# Fitting a nanobody to phosphoribosyl-AMP cyclohydrolase

The nanobody in this study covered a patch of bacterial phosphoribosyl-AMP cyclohydrolase made up of the end of a helix, a strand and the neighbouring loops. This surface offered aromatic rings, charged side chains and exposed backbone groups. Every structure and every verdict on binding here came from computation, not from experiment.

Target sequence: MSRPTPRTPSPPPSSLDPAVAGRLKRNADGLVAAVAQQYDTGEVLMLGWMDDEALHRTLTTGRCTYWSRSRGEYWVKGDTSGHFQWVKSVALDCDGDTVLVKVDQVGAACHTGDRTCFDSGQLALDG

Starting nanobody: QVQLVESGGGSVQAGGSLRLSCAASGSLSSIGAVGWYRQAPGKQRELVAAIDNLGDPGYADFVKGRFTISRDNAKNTVYLQMNSLKPEDTAVYYCKAQRVFLGRVFRVAEYWGQGTQVTVSS

The predicted pose of the binder on its target:
């Protein structure tokens, strides 16, 4: 059916360290992009989205936690499939609108069964 | 330094139950996530269940409600209650714990136990 209207950012309760929260540049929905990268090979696994609470959980639980825009709920990567993302490090980009999460990815990162969500979508380059 | 000690393994007939324990020694007052893995001979180690410090559990699809993971933070112990055991659950079961340090530098320490054998006979 029709797309839901964009979520107006409202402050759900979050325990995220205020010093970290003050560095975030959130989009209109209150989210930052989160790039998951395999910590030892450097492969980019997927992109997800985080609000303050998702980032707090990622920082404190050791399990990479995202906000699902379509479901309106938190999800911990791998809870259904067993393909968990174990957090190794977390960094903000220079202006704070993107989080880099280095992870130890168990199995496939993508719901397609691929190691990364980018494996099947390669575009041709001219030249 | 943290050491993890698994216990509760053993032999049981199909349909039976076992309760595995993963006790952490040392000063892990804030263990982040704990996962149970298993490895059968000739197979890759696979995740069975995990629980974080908020008590949110996750399970591999093959568990199908037969296992329950729980956590007692006062005892630094994580349990895996395994019911309705099948011969294909035969494996060495390992716990893995992560401790997350938040300070000037984000740091994660990972710890593995030595494993406990679970054998399910038909």
């Amino acid at each position: 059916m029709s797309r839901p209207t964009p979520r107006t950012p409202s402050p759900p309760p979050s325990s995220l360290d205020p010093a970290v929260a003050g560095r975030l540049k959130r989009n209109a929905d209150g989210l930052v992009a989160a790039v998951a990268q395999q910590y030892d090979t450097g492969e980019v696994l997927m992109l997800g989205w985080m609000d303050d609470e998702a980032l707090h959980r990622t920082l404190t639980t050791g399990r990479c936690t995202y906000w699902s825009r379509s479901r309106g709920e938190y999800w911990v990567k791998g809870d259904t499939s067993g393909h968990f993302q174990w957090v190794k490090s977390v960094a903000l980009d220079c202006d704070g609108d993107t989080v880099l999460v280095k992870v130890d990815q168990v199995g496939a990162a993508c719901h397609t069964g691929d190691r990364t969500c980018f494996d099947s979508g390669q575009l041709a380059l001219d030249g | 330094q943290v050491q993890l000690v698994e216990s509760g393994g053993g032999s049981v007939q199909a349909g039976g139950s076992l309760r595995l324990s993963c006790a952490a020694s040392g000063s892990l007052s804030s263990i982040g996530a704990v996962g149970w893995y298993r490895q059968a001979p000739g197979k890759q180690r696979e995740l069975v269940a995990a629980i974080d410090n908020l008590g949110d559990p996750g399970y591999a699809d093959f568990v199908k409600g037969r296992f329950t993971i729980s956590r007692d933070n006062a005892k630094n112990t994580v349990y895996l209650q395994m019911n309705s055991l099948k011969p294909e659950d035969t494996a060495v079961y390992y716990c893995k714990a992560q401790r997350v340090f938040l300070g000037r530098v984000f740091r994660v320490a990972e710890y593995w136990g030595q494993g406990t054998q679970v054998t399910v006979s038909s």

Residues are numbered sequentially along each chain, not by an antibody scheme. In the starting model, binder residues A33, Y37, A50, K96 and Q98 surrounded W86 on the target strand. Binder L54, L102 and F106 lay against the helix, and binder E110 formed a salt bridge with target K88. Each mutant was built from and compared with the best design so far, called the reference.

## The end of the target helix

The CDR1 edit A33G lowered predicted affinity and was discarded. Alanine had shared a backbone hydrogen bond with target T61 and rested against target R63 and W86. The mutant could not be placed reliably, so its contacts were unknown. Glycine lacks the methyl group and loosens the backbone, either of which may have hurt.

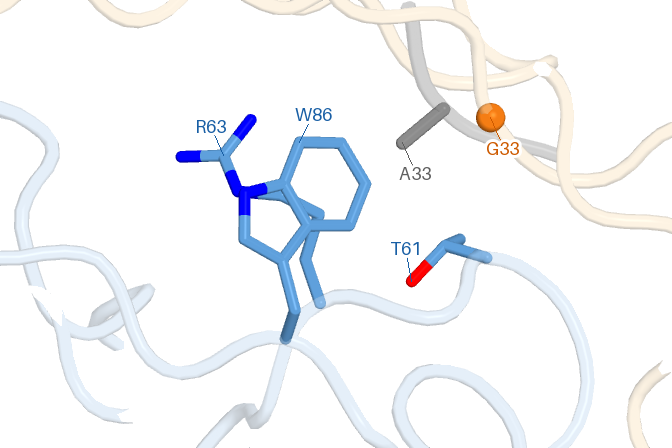
A33G beside target T61, R63 and W86, with the old side chain in gray, the new one in orange and target residues in blue. Here and below, any dashes link polar atoms that lie close in one sampled model; only those that persist from model to model count as bonds in the text.

V100I, in CDR3, ranked higher and became the reference. Valine had only grazed the target from L59 to G62, whereas isoleucine packed against T60 and T61. Its extra carbon probably bridged a small gap while preserving the branched, nonpolar character of the position.

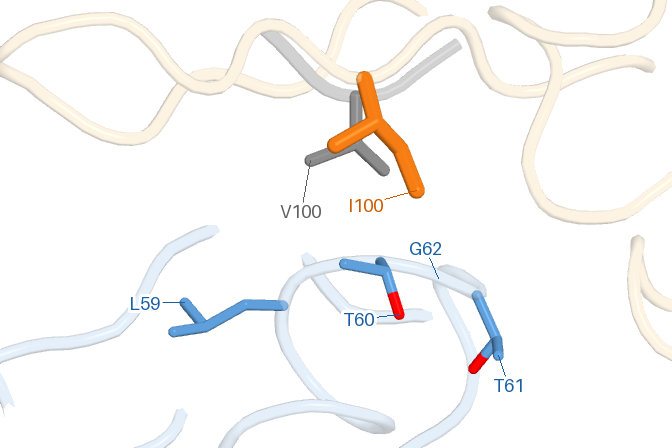
V100I with target L59, T60, T61 and G62.

With N53S in CDR2, predicted affinity increased greatly, and the edit was carried forward. Asparagine had donated a hydrogen bond to the backbone of target T60. Serine merely brushed target T60 and T61, but binder A33 gained contact with target G62. The smaller residue may have let the neighbouring loop settle closer, outweighing the lost bond.

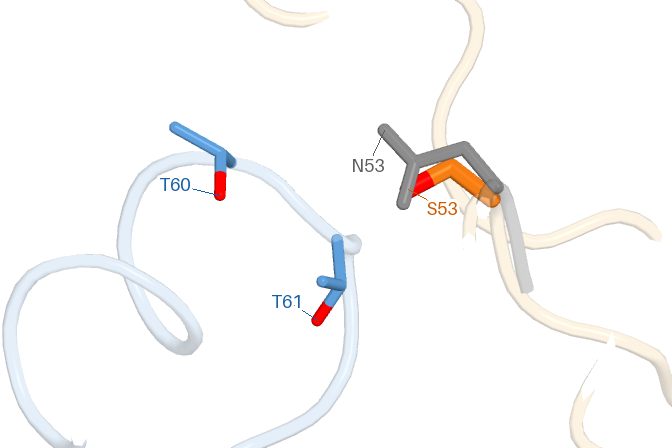
N53S with target T60 and T61.

## The loops around target W86

A33S ranked far lower and was not kept. Serine retained the backbone pairing with target T61 and the contact with W86, and added a hydrogen bond to the T61 backbone. However, neither it nor binder Q98 now packed against target G62, Q98 lost its hydrogen bond there, and the reference's salt bridge from binder D56 to target R63 disappeared. In this background, accommodating the hydroxyl apparently disturbed its neighbours.

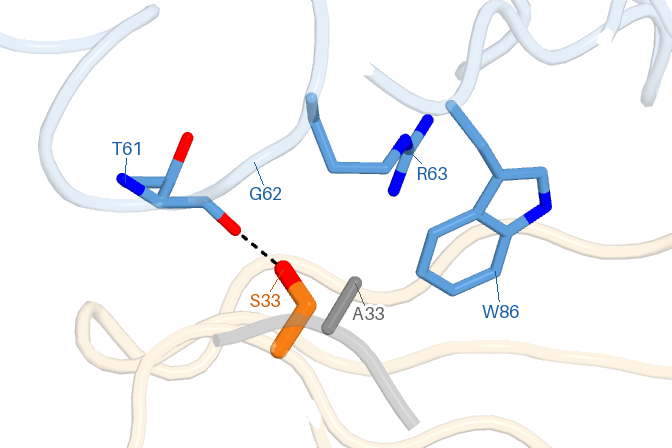
A33S with target T61, G62, R63 and W86.

A mutant combining A33S, G58A and E110D was predicted to be very harmful, leaving the reference unchanged. Binder G58, in CDR2, had sat loosely near target G78, D79 and F84, while binder E110 had paired with target K88. A shorter aspartate might reach that lysine less easily, but with simultaneous edits and no dependable model of the complex, blame could not be assigned.

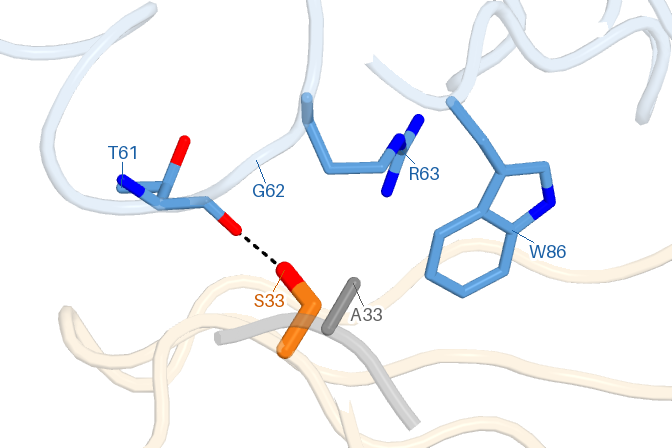
A33S, from the combined mutant, with target T61, G62, R63 and W86.

D56S in CDR2 sharply decreased predicted affinity and was dropped. Aspartate had formed a salt bridge with target R63 while lying close to the like charge of target D79. Serine replaced that repulsion with a hydrogen bond to D79 but gave up the bridge, and binder Q98 lost its packing against target G62. Those losses seemingly outweighed the relief.

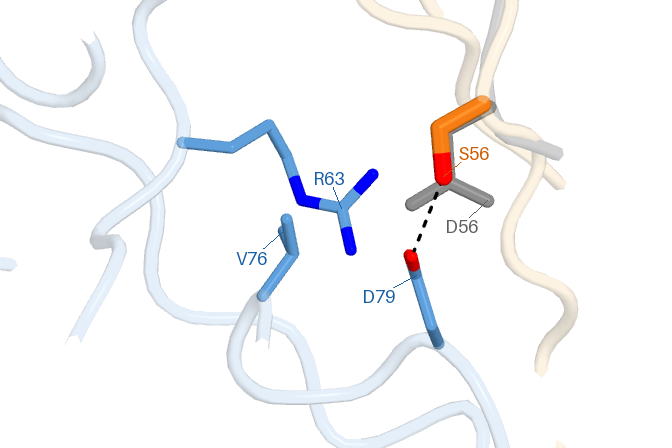
D56S with target R63, V76 and D79.

## The outer face of CDR3

The R104T mutant ranked far below the reference, so arginine stayed. Neither side chain made lasting contact with the target, although binder A33 lost its contact with target G62. An effect on loop shape or overall charge was possible, but direct contacts did not explain the result.

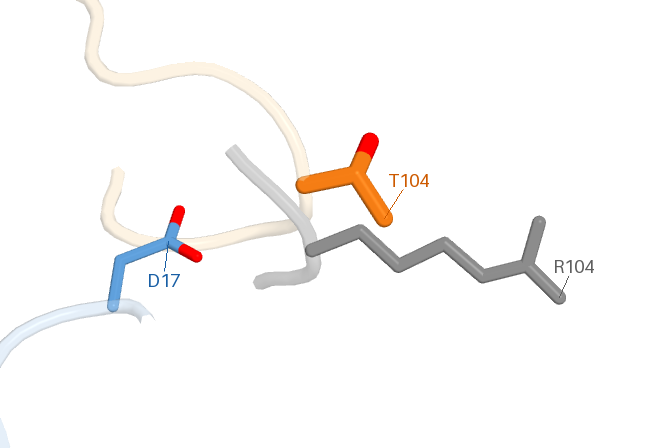
R104T with target D17, the old binder laid onto the new pose.

## The centre of the interface

G58R was expected to hurt badly and was rejected. Glycine had made only glancing contact with target G78, D79 and F84, and the mutant had no trustworthy placement. The space beside this target loop was probably unable to hold a long, charged side chain.

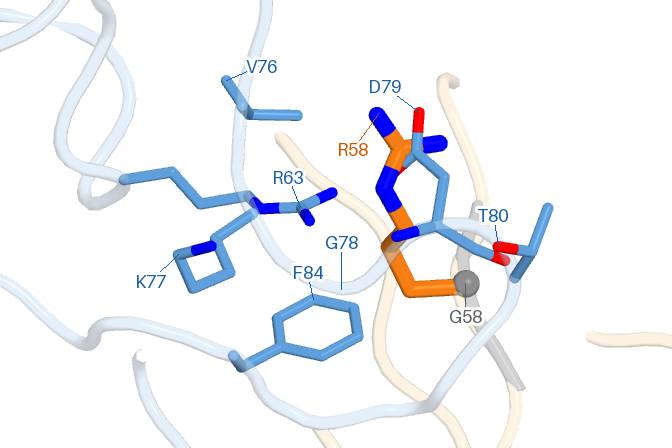
G58R laid onto the earlier design's pose, with target residues including R63, G78, D79 and F84.

A33L caused a large fall in predicted affinity and was set aside. Leucine lay against target G62, R63 and W86, but alanine's backbone hydrogen bond with target T61 was gone. Binder Q98 also lost its hold on target G62, and binder E110 its packing against target K88. The added bulk plausibly wedged the surfaces apart.

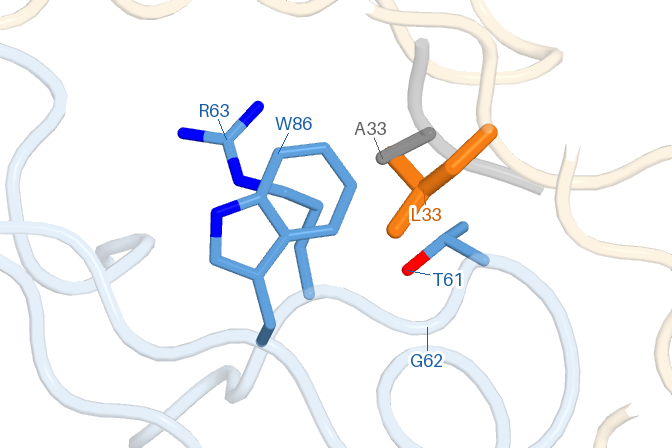
A33L with target T61, G62, R63 and W86.

The CDR3 edit Q98T ranked far lower, and glutamine was retained. It had hydrogen-bonded to the backbones of target G62 and V87 while resting on G62 and W86, tying the loop to the strand. The mutant's position was uncertain, but a short, branched threonine seemed unlikely to span the same distance.

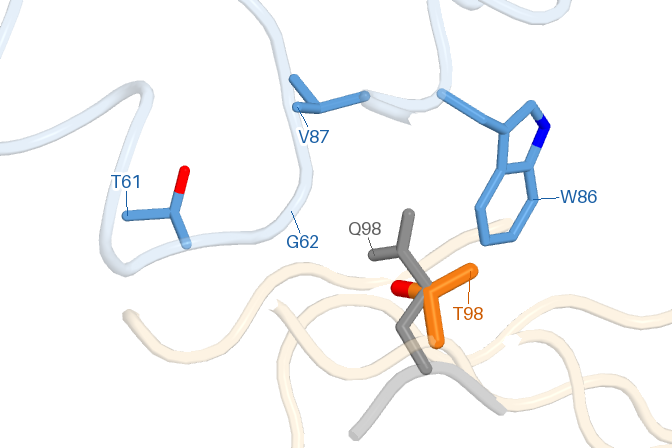
Q98T laid onto the earlier design's pose, with target T61, G62, W86 and V87.

G32S in CDR1 was predicted to be strongly harmful and was not adopted. Glycine had scarcely met target T61, whereas serine packed against it and bonded to its backbone. In exchange, binder A33 lost its backbone bond to T61 and its contact with target G62, and binder Q98 lost its bond to G62. The new hydrogen bond appeared to displace more valuable interactions.

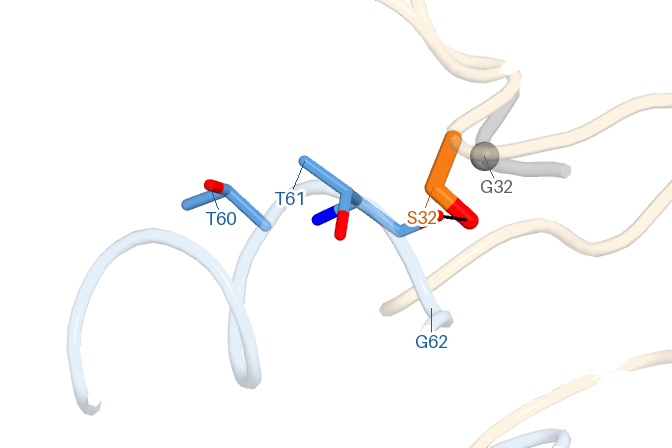
G32S with target T60, T61 and G62.

G58A on its own increased predicted affinity and entered the reference. Where glycine had hardly reached target F84, alanine packed against the ring. Binder A33 also gained contact with F84, while framework residue L47 of the binder lost it. Together with G58R, this suggested room for a methyl group but not for arginine. It also showed that a poorly ranked combination could conceal a useful edit.

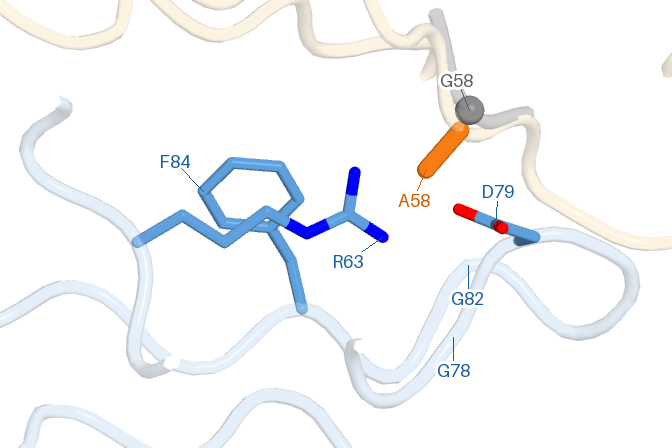
G58A with target R63, G78, D79, G82 and F84.

## CDR3 between helix and strand

F106R ranked lower and was discarded. Phenylalanine had covered target L59, V87, S89 and V90, of which arginine reached only L59. Binder L102 also lost contact with L59, and binder D56 no longer paired with target R63 or sat near target D79. A flexible, charged side chain was probably a poor substitute for a ring on this largely nonpolar patch.

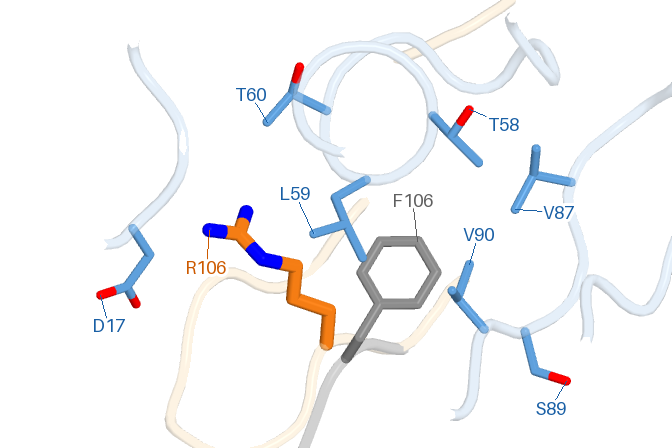
F106R with target residues including L59, V87, S89 and V90.

The adjacent edit V105H was predicted to be harmless but brought no gain, so the reference stood. Neither valine nor histidine engaged the target steadily, consistent with a side chain lying outside the interface.

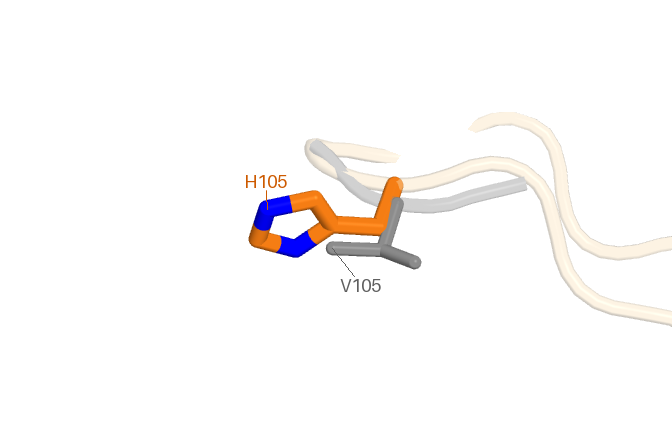
V105H, with no target residue near enough to be drawn.

## CDR2 beside target R63

Predicted affinity decreased with P57T, and proline was kept. Both residues only skimmed target R63 and D79, yet binder A50 lost contact with target W86 and binder D56 lost a backbone hydrogen bond to R63. Proline restricts the backbone, so it may have served by holding its CDR2 neighbours in place.

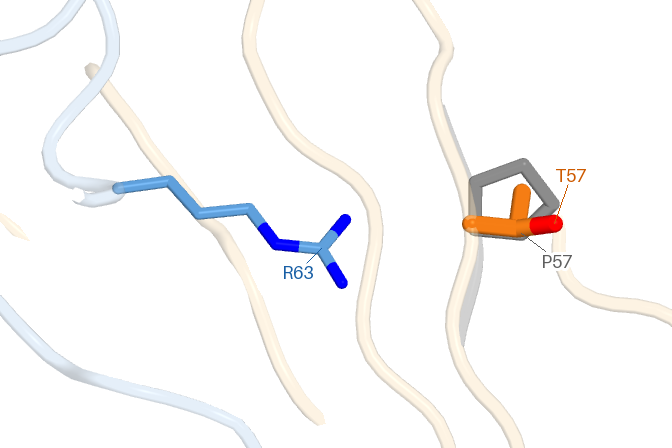
P57T with target R63.

## CDR1 and CDR3 along the helix

The mutant carrying A33S, V34M and F106Y ranked higher and became the reference. Binder Y106 hydrogen-bonded to the backbone of target L59 and still packed against L59 and V90, though no longer against V87 or S89. Binder S33 kept the backbone pairing with target T61, added a bond to that backbone, and touched target F84 and W86 but no longer G62. Binder M34, like valine before it, hardly reached W86.

Elsewhere, binder L47 gained contact with target G82, binder L102 left target L59, and binder D56 lost both its salt bridge to target R63 and its proximity to target D79. No single edit could take the credit. Since A33S alone had ranked far lower in an earlier reference, either its effect depended on its surroundings or the other edits outweighed its cost.

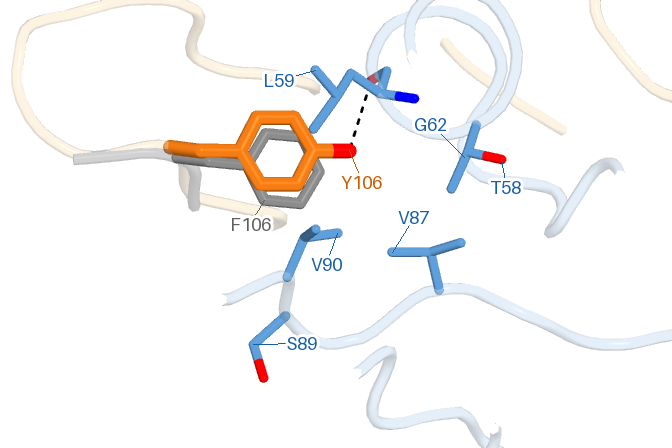
F106Y with target T58, L59, G62, V87, S89 and V90.

## The whole interface

This mutant was the best design overall. It carried A33S, V34M, N53S, G58A, V100I and F106Y, ranked far above the starting nanobody and had a confidently predicted interface.

Final nanobody: QVQLVESGGGSVQAGGSLRLSCAASGSLSSIGSMGWYRQAPGKQRELVAAIDSLGDPAYADFVKGRFTISRDNAKNTVYLQMNSLKPEDTAVYYCKAQRIFLGRVYRVAEYWGQGTQVTVSS

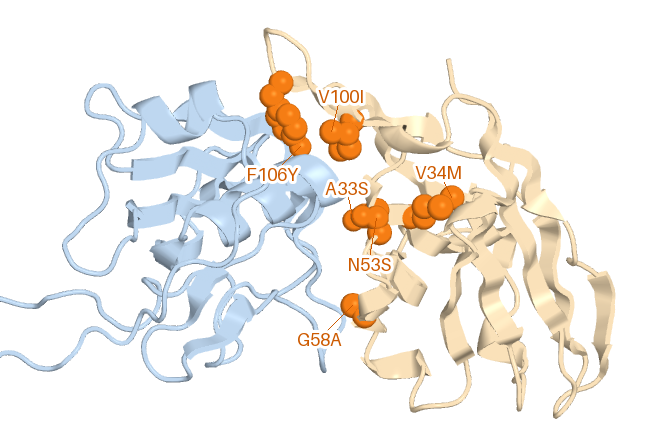
The final complex, with the target in pale blue, the binder in pale orange and side chains that differ from the start as orange spheres.

The predictions favored a binder that enclosed target W86 with residue 33, Y37, A50, K96 and Q98 while bonding to the nearby target backbone. Position 98 suited a long, polar glutamine that reached both target G62 and V87. Position 33 needed a small side chain that preserved the backbone pairing with target T61: alanine, or serine only in the company of the final edits.

Around this centre, the models preferred modest adjustments to the binder: isoleucine at 100, serine at 53 and alanine at 58, with glycine kept at 32 and proline at 57. They favored an aromatic ring at 106 over target L59 and V90. Acidic residues faced the target's basic ones, with binder D52 and E110 forming the final salt bridges to target R63 and K88, respectively. Binder D56 and R104 were also best left alone, the latter for unclear reasons.

The changes to avoid, by these predictions, were glycine or leucine at 33, arginine at 58 or 106, a shorter residue at 98, and new hydrogen bonds gained at the expense of the existing backbone bonds to target T61 and G62.